Target, an ABM domain-containing protein from Nitrospina: MVTVGMNYKVINGKEETFENAFNNVLKVMAEMDGHTKTALYKDVNDPQQYLIVSDWNSEEAYNAFLNSDKFAGVVNWGKENILAGRPSHTVYRQ

Starting design, an 86-residue minibinder: DKREVMLEEAVRTAKEYANEPVDIIAVSNLTEDTAIVYFRKESNGKYYRADLKRDGDEFKVTRMRELNEKETGVVVAKFLFSYPHQ

Folding the sequences together gives this model.
């Protein structure tokens, strides 16, 4: 079982846009093999800072999701997306 | 490198075609001659794809359409989960 934490800094004024985009993600994640739960958290002291926590039955299931070929080349749009910089991640293995 | 140049071309072409404020979400199916650019329009909050084909030296938009809910969820999920690992 693995838990992934992903940190995002959102451009000032794009917070609602980011939150609404996340709702679309929940609809799809419920159908993913090996996915158990994904949730969005907002930093109470920094309204532009978000954390997505995603739980998976196995690292293999998570890696299969990540390695899907359909969206290869998604890169480098931080300035022109809703994000104010490069996101980071941490993988917790149990 | 050449792939980054093609990505920038595709994004610029899609933005020019949309001719309104958009948020670029993803680029897929990128080759020397093709690209698909996914974006969100600020005006209505809806998600679209622009299908691009190279015509001579430049990418051109050959089709643009709105995404349905499932397509939107997949594109946004891939962006959110794939981007941090790049």

The site was a largely hydrophobic groove, lined by target strand residues M6 and Y8 and helix residues F18, V25, M29 and F65. The binder's second helix lay in it, while its first helix and first strand met the neighbouring target loop around W77. All structures and binding outcomes here were predicted computationally, and none was measured. Each round applied script-chosen edits to the incumbent, the best design up to that point.

Round 1 tried D23N/F81W, and the modelled interaction was about unchanged. On the binder's first strand, N23 gave up the aspartate's salt bridge to target K14. In the second helix, W81 kept target M6, M29 and F65, lost S54 and added V25, I52, Y62 and L66. The pocket apparently had room for a larger ring, though a gain there could have masked a loss at position 23. The starting design stayed.

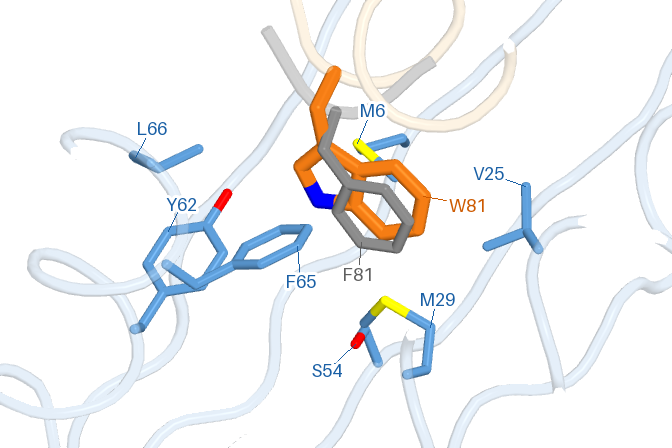
F81W, with the old side chain in gray, the new one in orange and target residues including M6, M29 and F65 in blue. Dashes in these pictures mark polar contacts in a single prediction; the text follows the consensus of the predictions, so the two can differ.

In round 2, A26V/Y83W made the modelled interaction stronger. A26, on the first strand, had only grazed target V74, whereas valine packed against target V74 and N76. Near the end of the second helix, W83 retained the tyrosine's contacts with target L83 and P87, reached N76 and R86, and made a backbone hydrogen bond to R86. Either larger side chain may have helped by filling spare space. The pair became the incumbent.

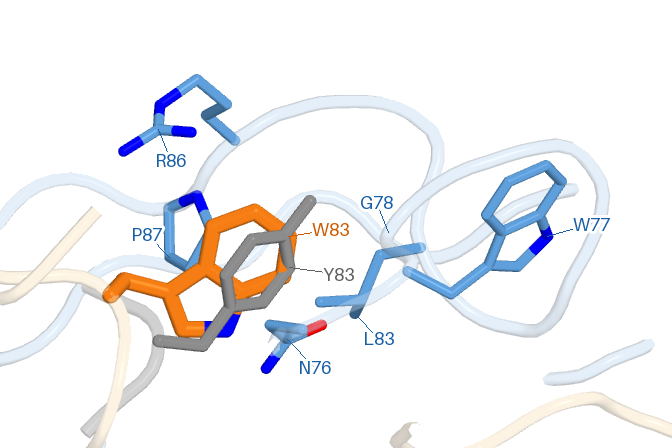
Y83W beside target N76, L83, R86 and P87.

V11K/I24D, in round 3, was predicted to be very harmful and was discarded. Binder V11, in the first helix, and I24, on the first strand, had both rested against target W77, and the I24 backbone had bonded to target N81. The variant could not be placed reliably, so its contacts were unknown. Putting charges in a hydrophobic patch was a plausible cause.

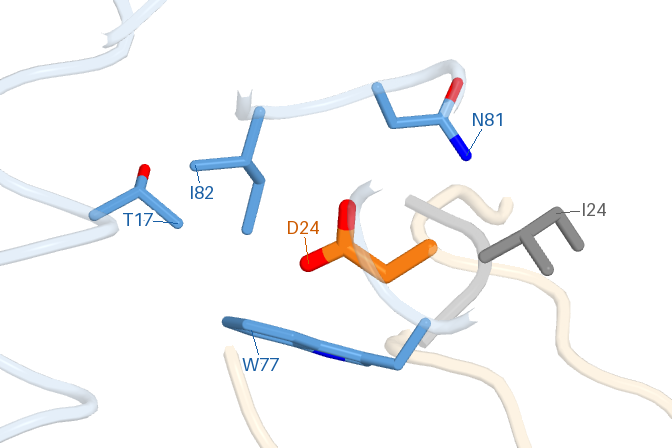
I24D, with target T17, W77, N81 and I82.

Round 4 brought I24A/Y47I, and the modelled interaction became much weaker. Alanine lost the hold of binder I24 on target W77 and N81, and binder L7 also came off W77. On the third strand, Y47 had only brushed target A21 and N24, and I47 made no lasting contact. The lost contacts pointed toward position 24, although Y47 may have supported the binder's own fold. Neither edit was kept.

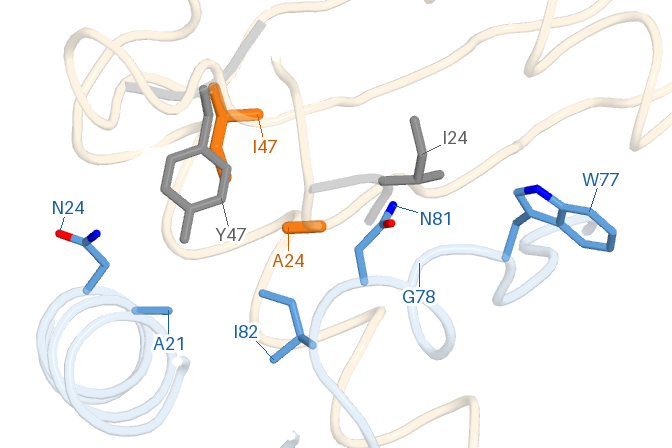
I24A and Y47I, with target A21, N24, W77 and N81.

With D23F/Q86E in round 5, the modelled interaction weakened and the incumbent stood. F23 lay against target K14 and N81, but a phenyl ring could not replace the salt bridge to the lysine. At the binder's C-terminus, Q86 had made a backbone hydrogen bond to target R86, while E86 found no stable partner. Either lost polar link could have contributed.

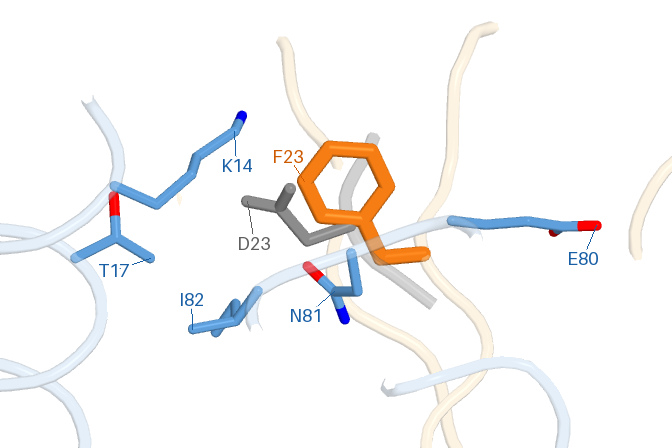
D23F near target K14, N81 and I82.

Round 6, E8R/P84L, was predicted to be helpful. Late in the second helix, P84 had packed only against target H89, and leucine extended this to M6 and L66. In the first helix, R8 stayed on target W77 but gave up the glutamate's salt bridge to target K79. Leucine's longer hydrophobic reach seemed the likelier benefit, though the edits were not tested apart. Both were carried forward.

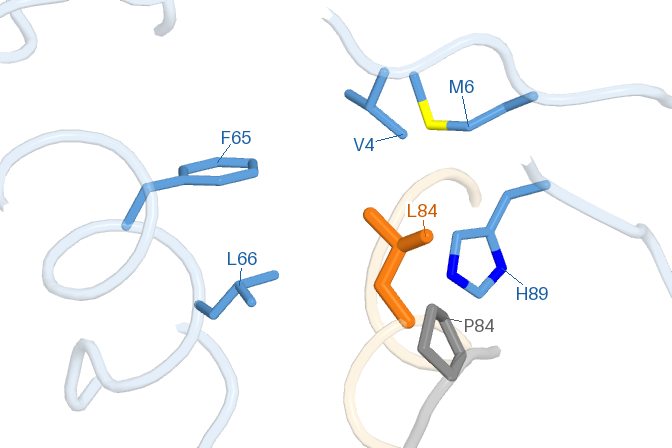
P84L among target M6, F65, L66 and H89.

F79L/S82T followed in round 7 and left the modelled interaction far weaker. From the second helix, F79 had spanned target F18, N76, G78, I82 and L83, with a backbone hydrogen bond to N76. Leucine scarcely reached N76, and binder T82 lost the serine's contact with target V74. A broad ring probably suited this gap between the target's helix and loop better than a smaller aliphatic group. The pair was dropped.

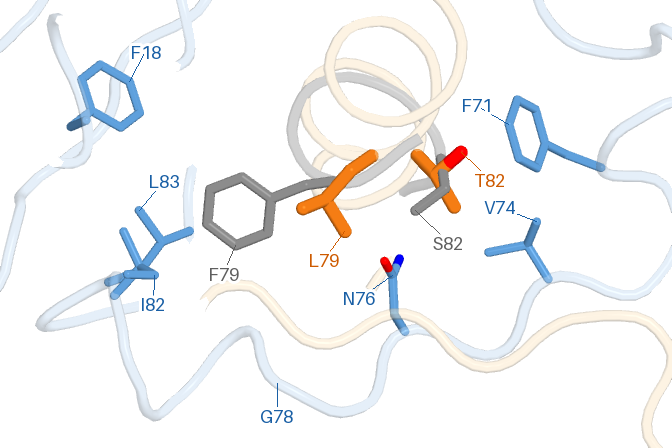
F79L and S82T, with target F18, V74, N76, I82 and L83.

Round 8 tested K15E/F81L, which was predicted to be very harmful and was not adopted. Binder F81 had sat among target M6, M29, F65 and F71. Leucine held only M6 and F65, and its neighbour L80 lost target V25 and I52. In the first helix, K15 had only a marginal contact with target N81, which E15 lacked, so an underfilled groove was the simpler reading.

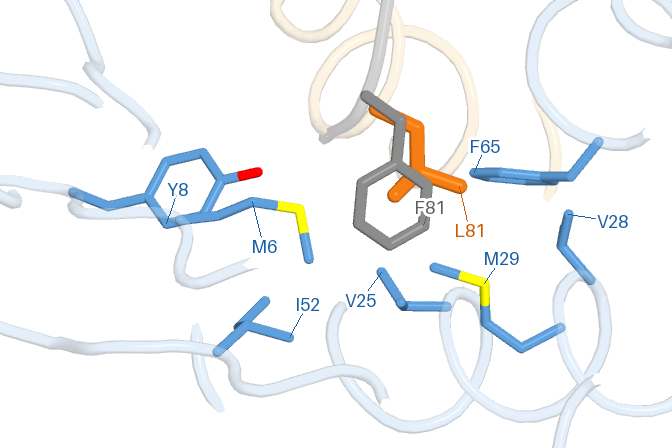
F81L among target M6, V25, M29, I52 and F65.

In round 9, I25E/F81L also weakened the modelled interaction greatly. E25 preserved the first strand's backbone pairing with target W77, packed against W77 and G78, and hydrogen-bonded to N81. Yet binder L81 again fell short of target M29, and L80 again lost target V25 and I52. The recurrence suggested that leucine was too small here, and the incumbent remained.

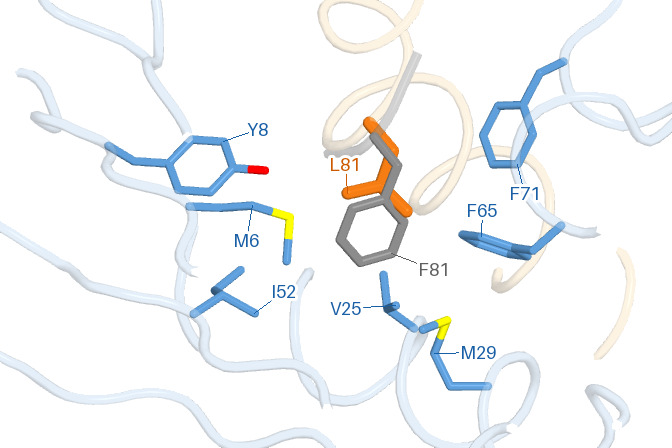
F81L, with target M6, M29, F65 and F71.

Round 10 made V27Q/F81M, and the modelled interaction was much weaker. M81 kept target M6, M29 and F65 but not F71. On the first strand, Q27 lost the valine's backbone pairing with target V75, and binder F79 let go of target N76. Methionine lacks a rigid ring and glutamine favors strands less than valine does, so either could have been responsible. Both were set aside.

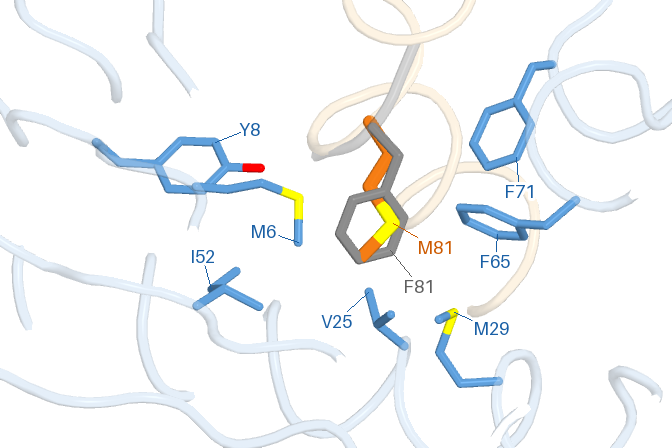
F81M surrounded by target M6, M29, I52, F65 and F71.

L80I/S82N, in round 11, was predicted to be harmful. I80 kept the backbone hydrogen bond to target Y8 and the packing with Y8, F22 and I52, but lost the leucine's contacts with F18 and V25. Binder N82 touched target N76 as well as V74, while F79 lost target L83. Branching closer to the backbone may have fitted the groove less well at position 80. The incumbent was unchanged.

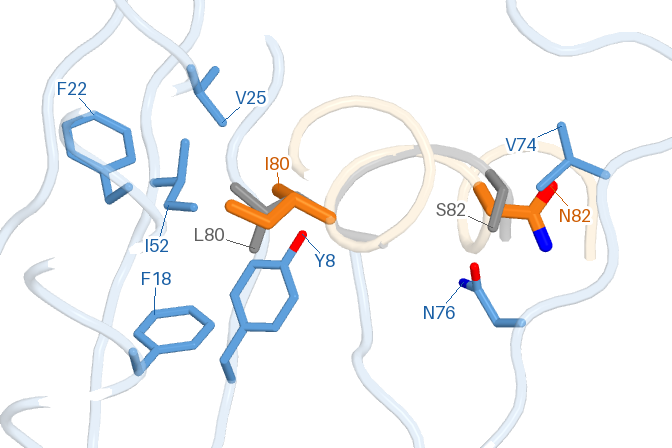
L80I and S82N, with target Y8, F18, V25, V74 and N76.

Round 12 tried V11K/E42D, which was predicted to be harmless but no improvement, so it was not kept. K11 traded packing against target W77 for a hydrogen bond to N76 and a salt bridge to E80. In a binder loop, the shorter D42 lost the salt bridge to target K14. Gains and losses may have cancelled. Tolerance of lysine here also suggested that I24D had been the larger problem in round 3, albeit on an earlier incumbent.

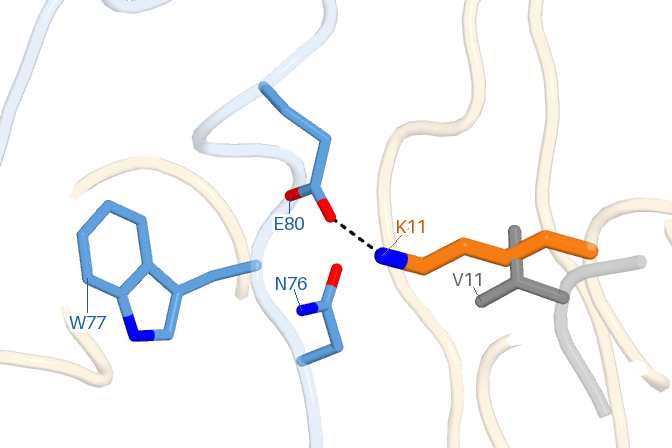
V11K beside target N76, W77 and E80.

In round 13, V22Q/S28D/V76N/A77I strengthened the modelled interaction. In the second helix, A77 had hardly reached target V25 and F71, whereas isoleucine packed against both and against V28, M29 and F65. Binder N76 touched target A21 and N24 just as the valine had, and loop position 22 and strand position 28 remained at the fringe of the interface. Filling a hydrophobic hollow was the most evident explanation, though no variant isolated it. All four edits entered the incumbent.

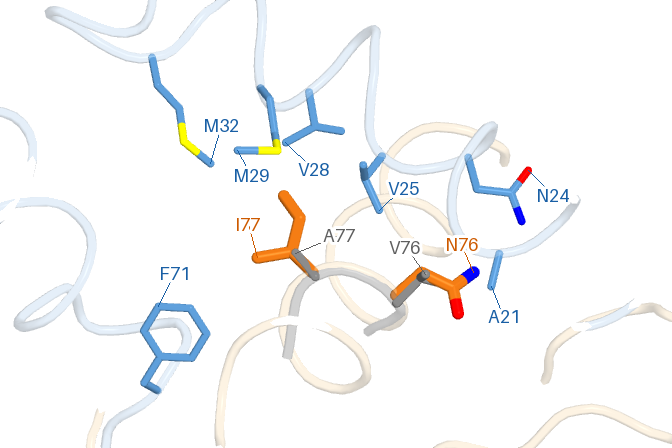
A77I and V76N, with target A21, N24, V25, V28, M29 and F71.

The modelled interaction got weaker with V11L/V27L in round 14, and the pair was rejected. L11 still lay against target W77, and L27 still paired with the backbone of target V75. The contacts did not explain the decline.

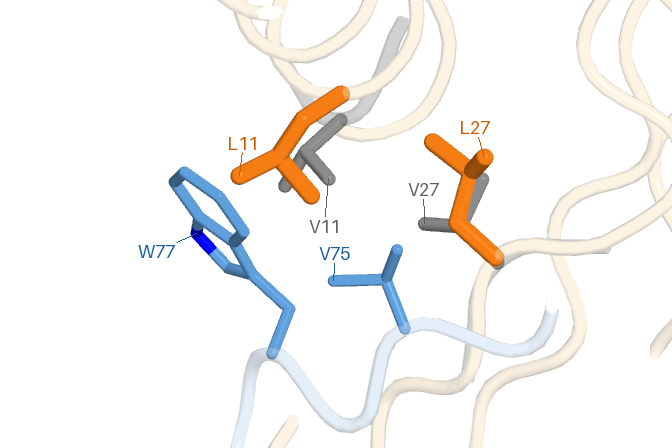
V27L and V11L next to target V75 and W77.

Round 15 combined E4M/I25V/V74Y/F79Q and was predicted to be very harmful. Binder position 4 stayed peripheral, and Y74, in the second helix, added target M32 and a hydrogen bond to E31. However, binder V25 lost its packing with target W77 and its backbone bond to G78. Q79 kept its backbone bond to target N76 but no longer packed against A21 or I82, and binder L80 and F81 both lost groove contacts. The lost hydrophobic packing probably outweighed the additions, and none of the edits was retained.

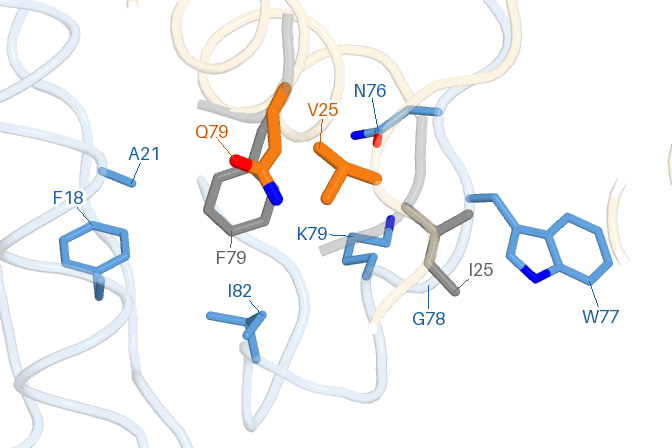
I25V and F79Q, with target A21, N76, W77, G78 and I82.

Round 16, E42K/F79Y, gave a weaker modelled interaction. K42 replaced a salt bridge with a positive charge next to target K14. Y79 held target I82 and gained L83, but lost A21 and the backbone bond to N76. Charge repulsion, a hydroxyl in a mostly nonpolar spot, or both could have accounted for the result. The incumbent stayed.

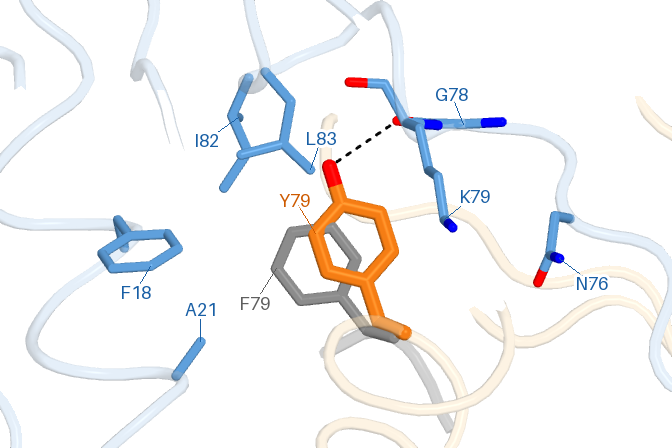
F79Y among target A21, N76, I82 and L83.

I24M/D28L, in round 17, made the modelled interaction far weaker and was discarded. Binder I24 had packed against target I82, and D28 had skimmed target A72, G73 and V74. Neither replacement kept a consistent contact, and the binder shifted on the target, with I77 losing target F71 and F79 losing target A21. The first strand may therefore have helped to position the second helix.

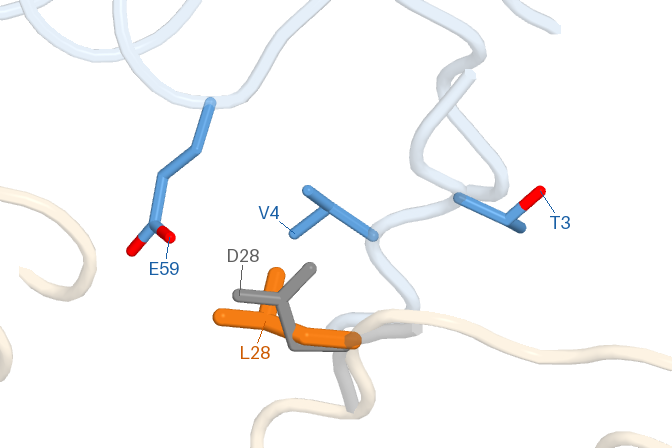
D28L, with the old binder superimposed on the new pose and target V4, T3 and E59 drawn.

Round 18 tested D23N/E69I/K78I/F79Y, which was predicted to be very harmful. In the incumbent, D23 and second-helix E69 had formed salt bridges with target K14 and K27, K78 had bonded to the backbone of target K70, and F79 had packed against target A21 and I82. No dependable placement emerged for the variant. Removing several polar anchors while altering position 79 was a likely cause, but the individual effects could not be separated.

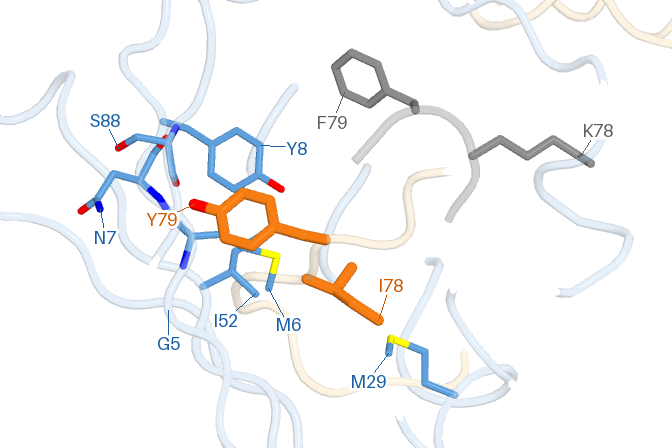
F79Y and K78I, with the variant superimposed on the earlier design's pose and target M6, Y8, M29 and I52 drawn.

The best design overall was the incumbent from round 13, carrying E8R/V22Q/A26V/S28D/V76N/A77I/Y83W/P84L. Its modelled interaction was far stronger than that of the starting design, and its interface was predicted with confidence.

Final design: DKREVMLREAVRTAKEYANEPQDIIVVDNLTEDTAIVYFRKESNGKYYRADLKRDGDEFKVTRMRELNEKETGVVNIKFLFSWLHQ

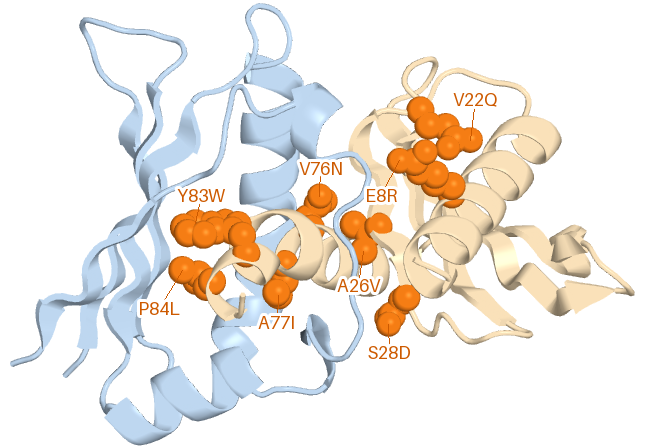
The whole final complex, with the target in pale blue, the binder in pale orange and side chains that differ from the start as orange spheres.

Against this target, the predictions favored a helix that filled the groove with large hydrophobic side chains. Binder I77 and F81 covered the region around target M29, F65 and F71, L80 lay against target F18, F22 and I52, and W83 and L84 reached target M6 and H89. Every improvement included a larger hydrophobic residue on this helix, always alongside other edits. Shape appeared to matter too. Binder position 81 did best with an aromatic ring, since a variant with tryptophan held level and those with leucine or methionine fell far behind. Every variant that replaced binder F79 fared worse, as did the one with isoleucine at 80.

The predictions also favored keeping the first strand against the target loop, with the β-branched binder residues I24, I25 and V27 in place and the latter two pairing backbone to backbone. Binder L7, R8 and V11 covered target W77, although lysine was tolerated at 11. At the rim, the preferred design had acidic residues at 23, 42 and 69 facing target K14 and K27. Losing a single bridge to K14 could be absorbed, but the modelling argued against placing a like charge there, removing several polar anchors at once, or making the groove-facing side chains smaller or more polar.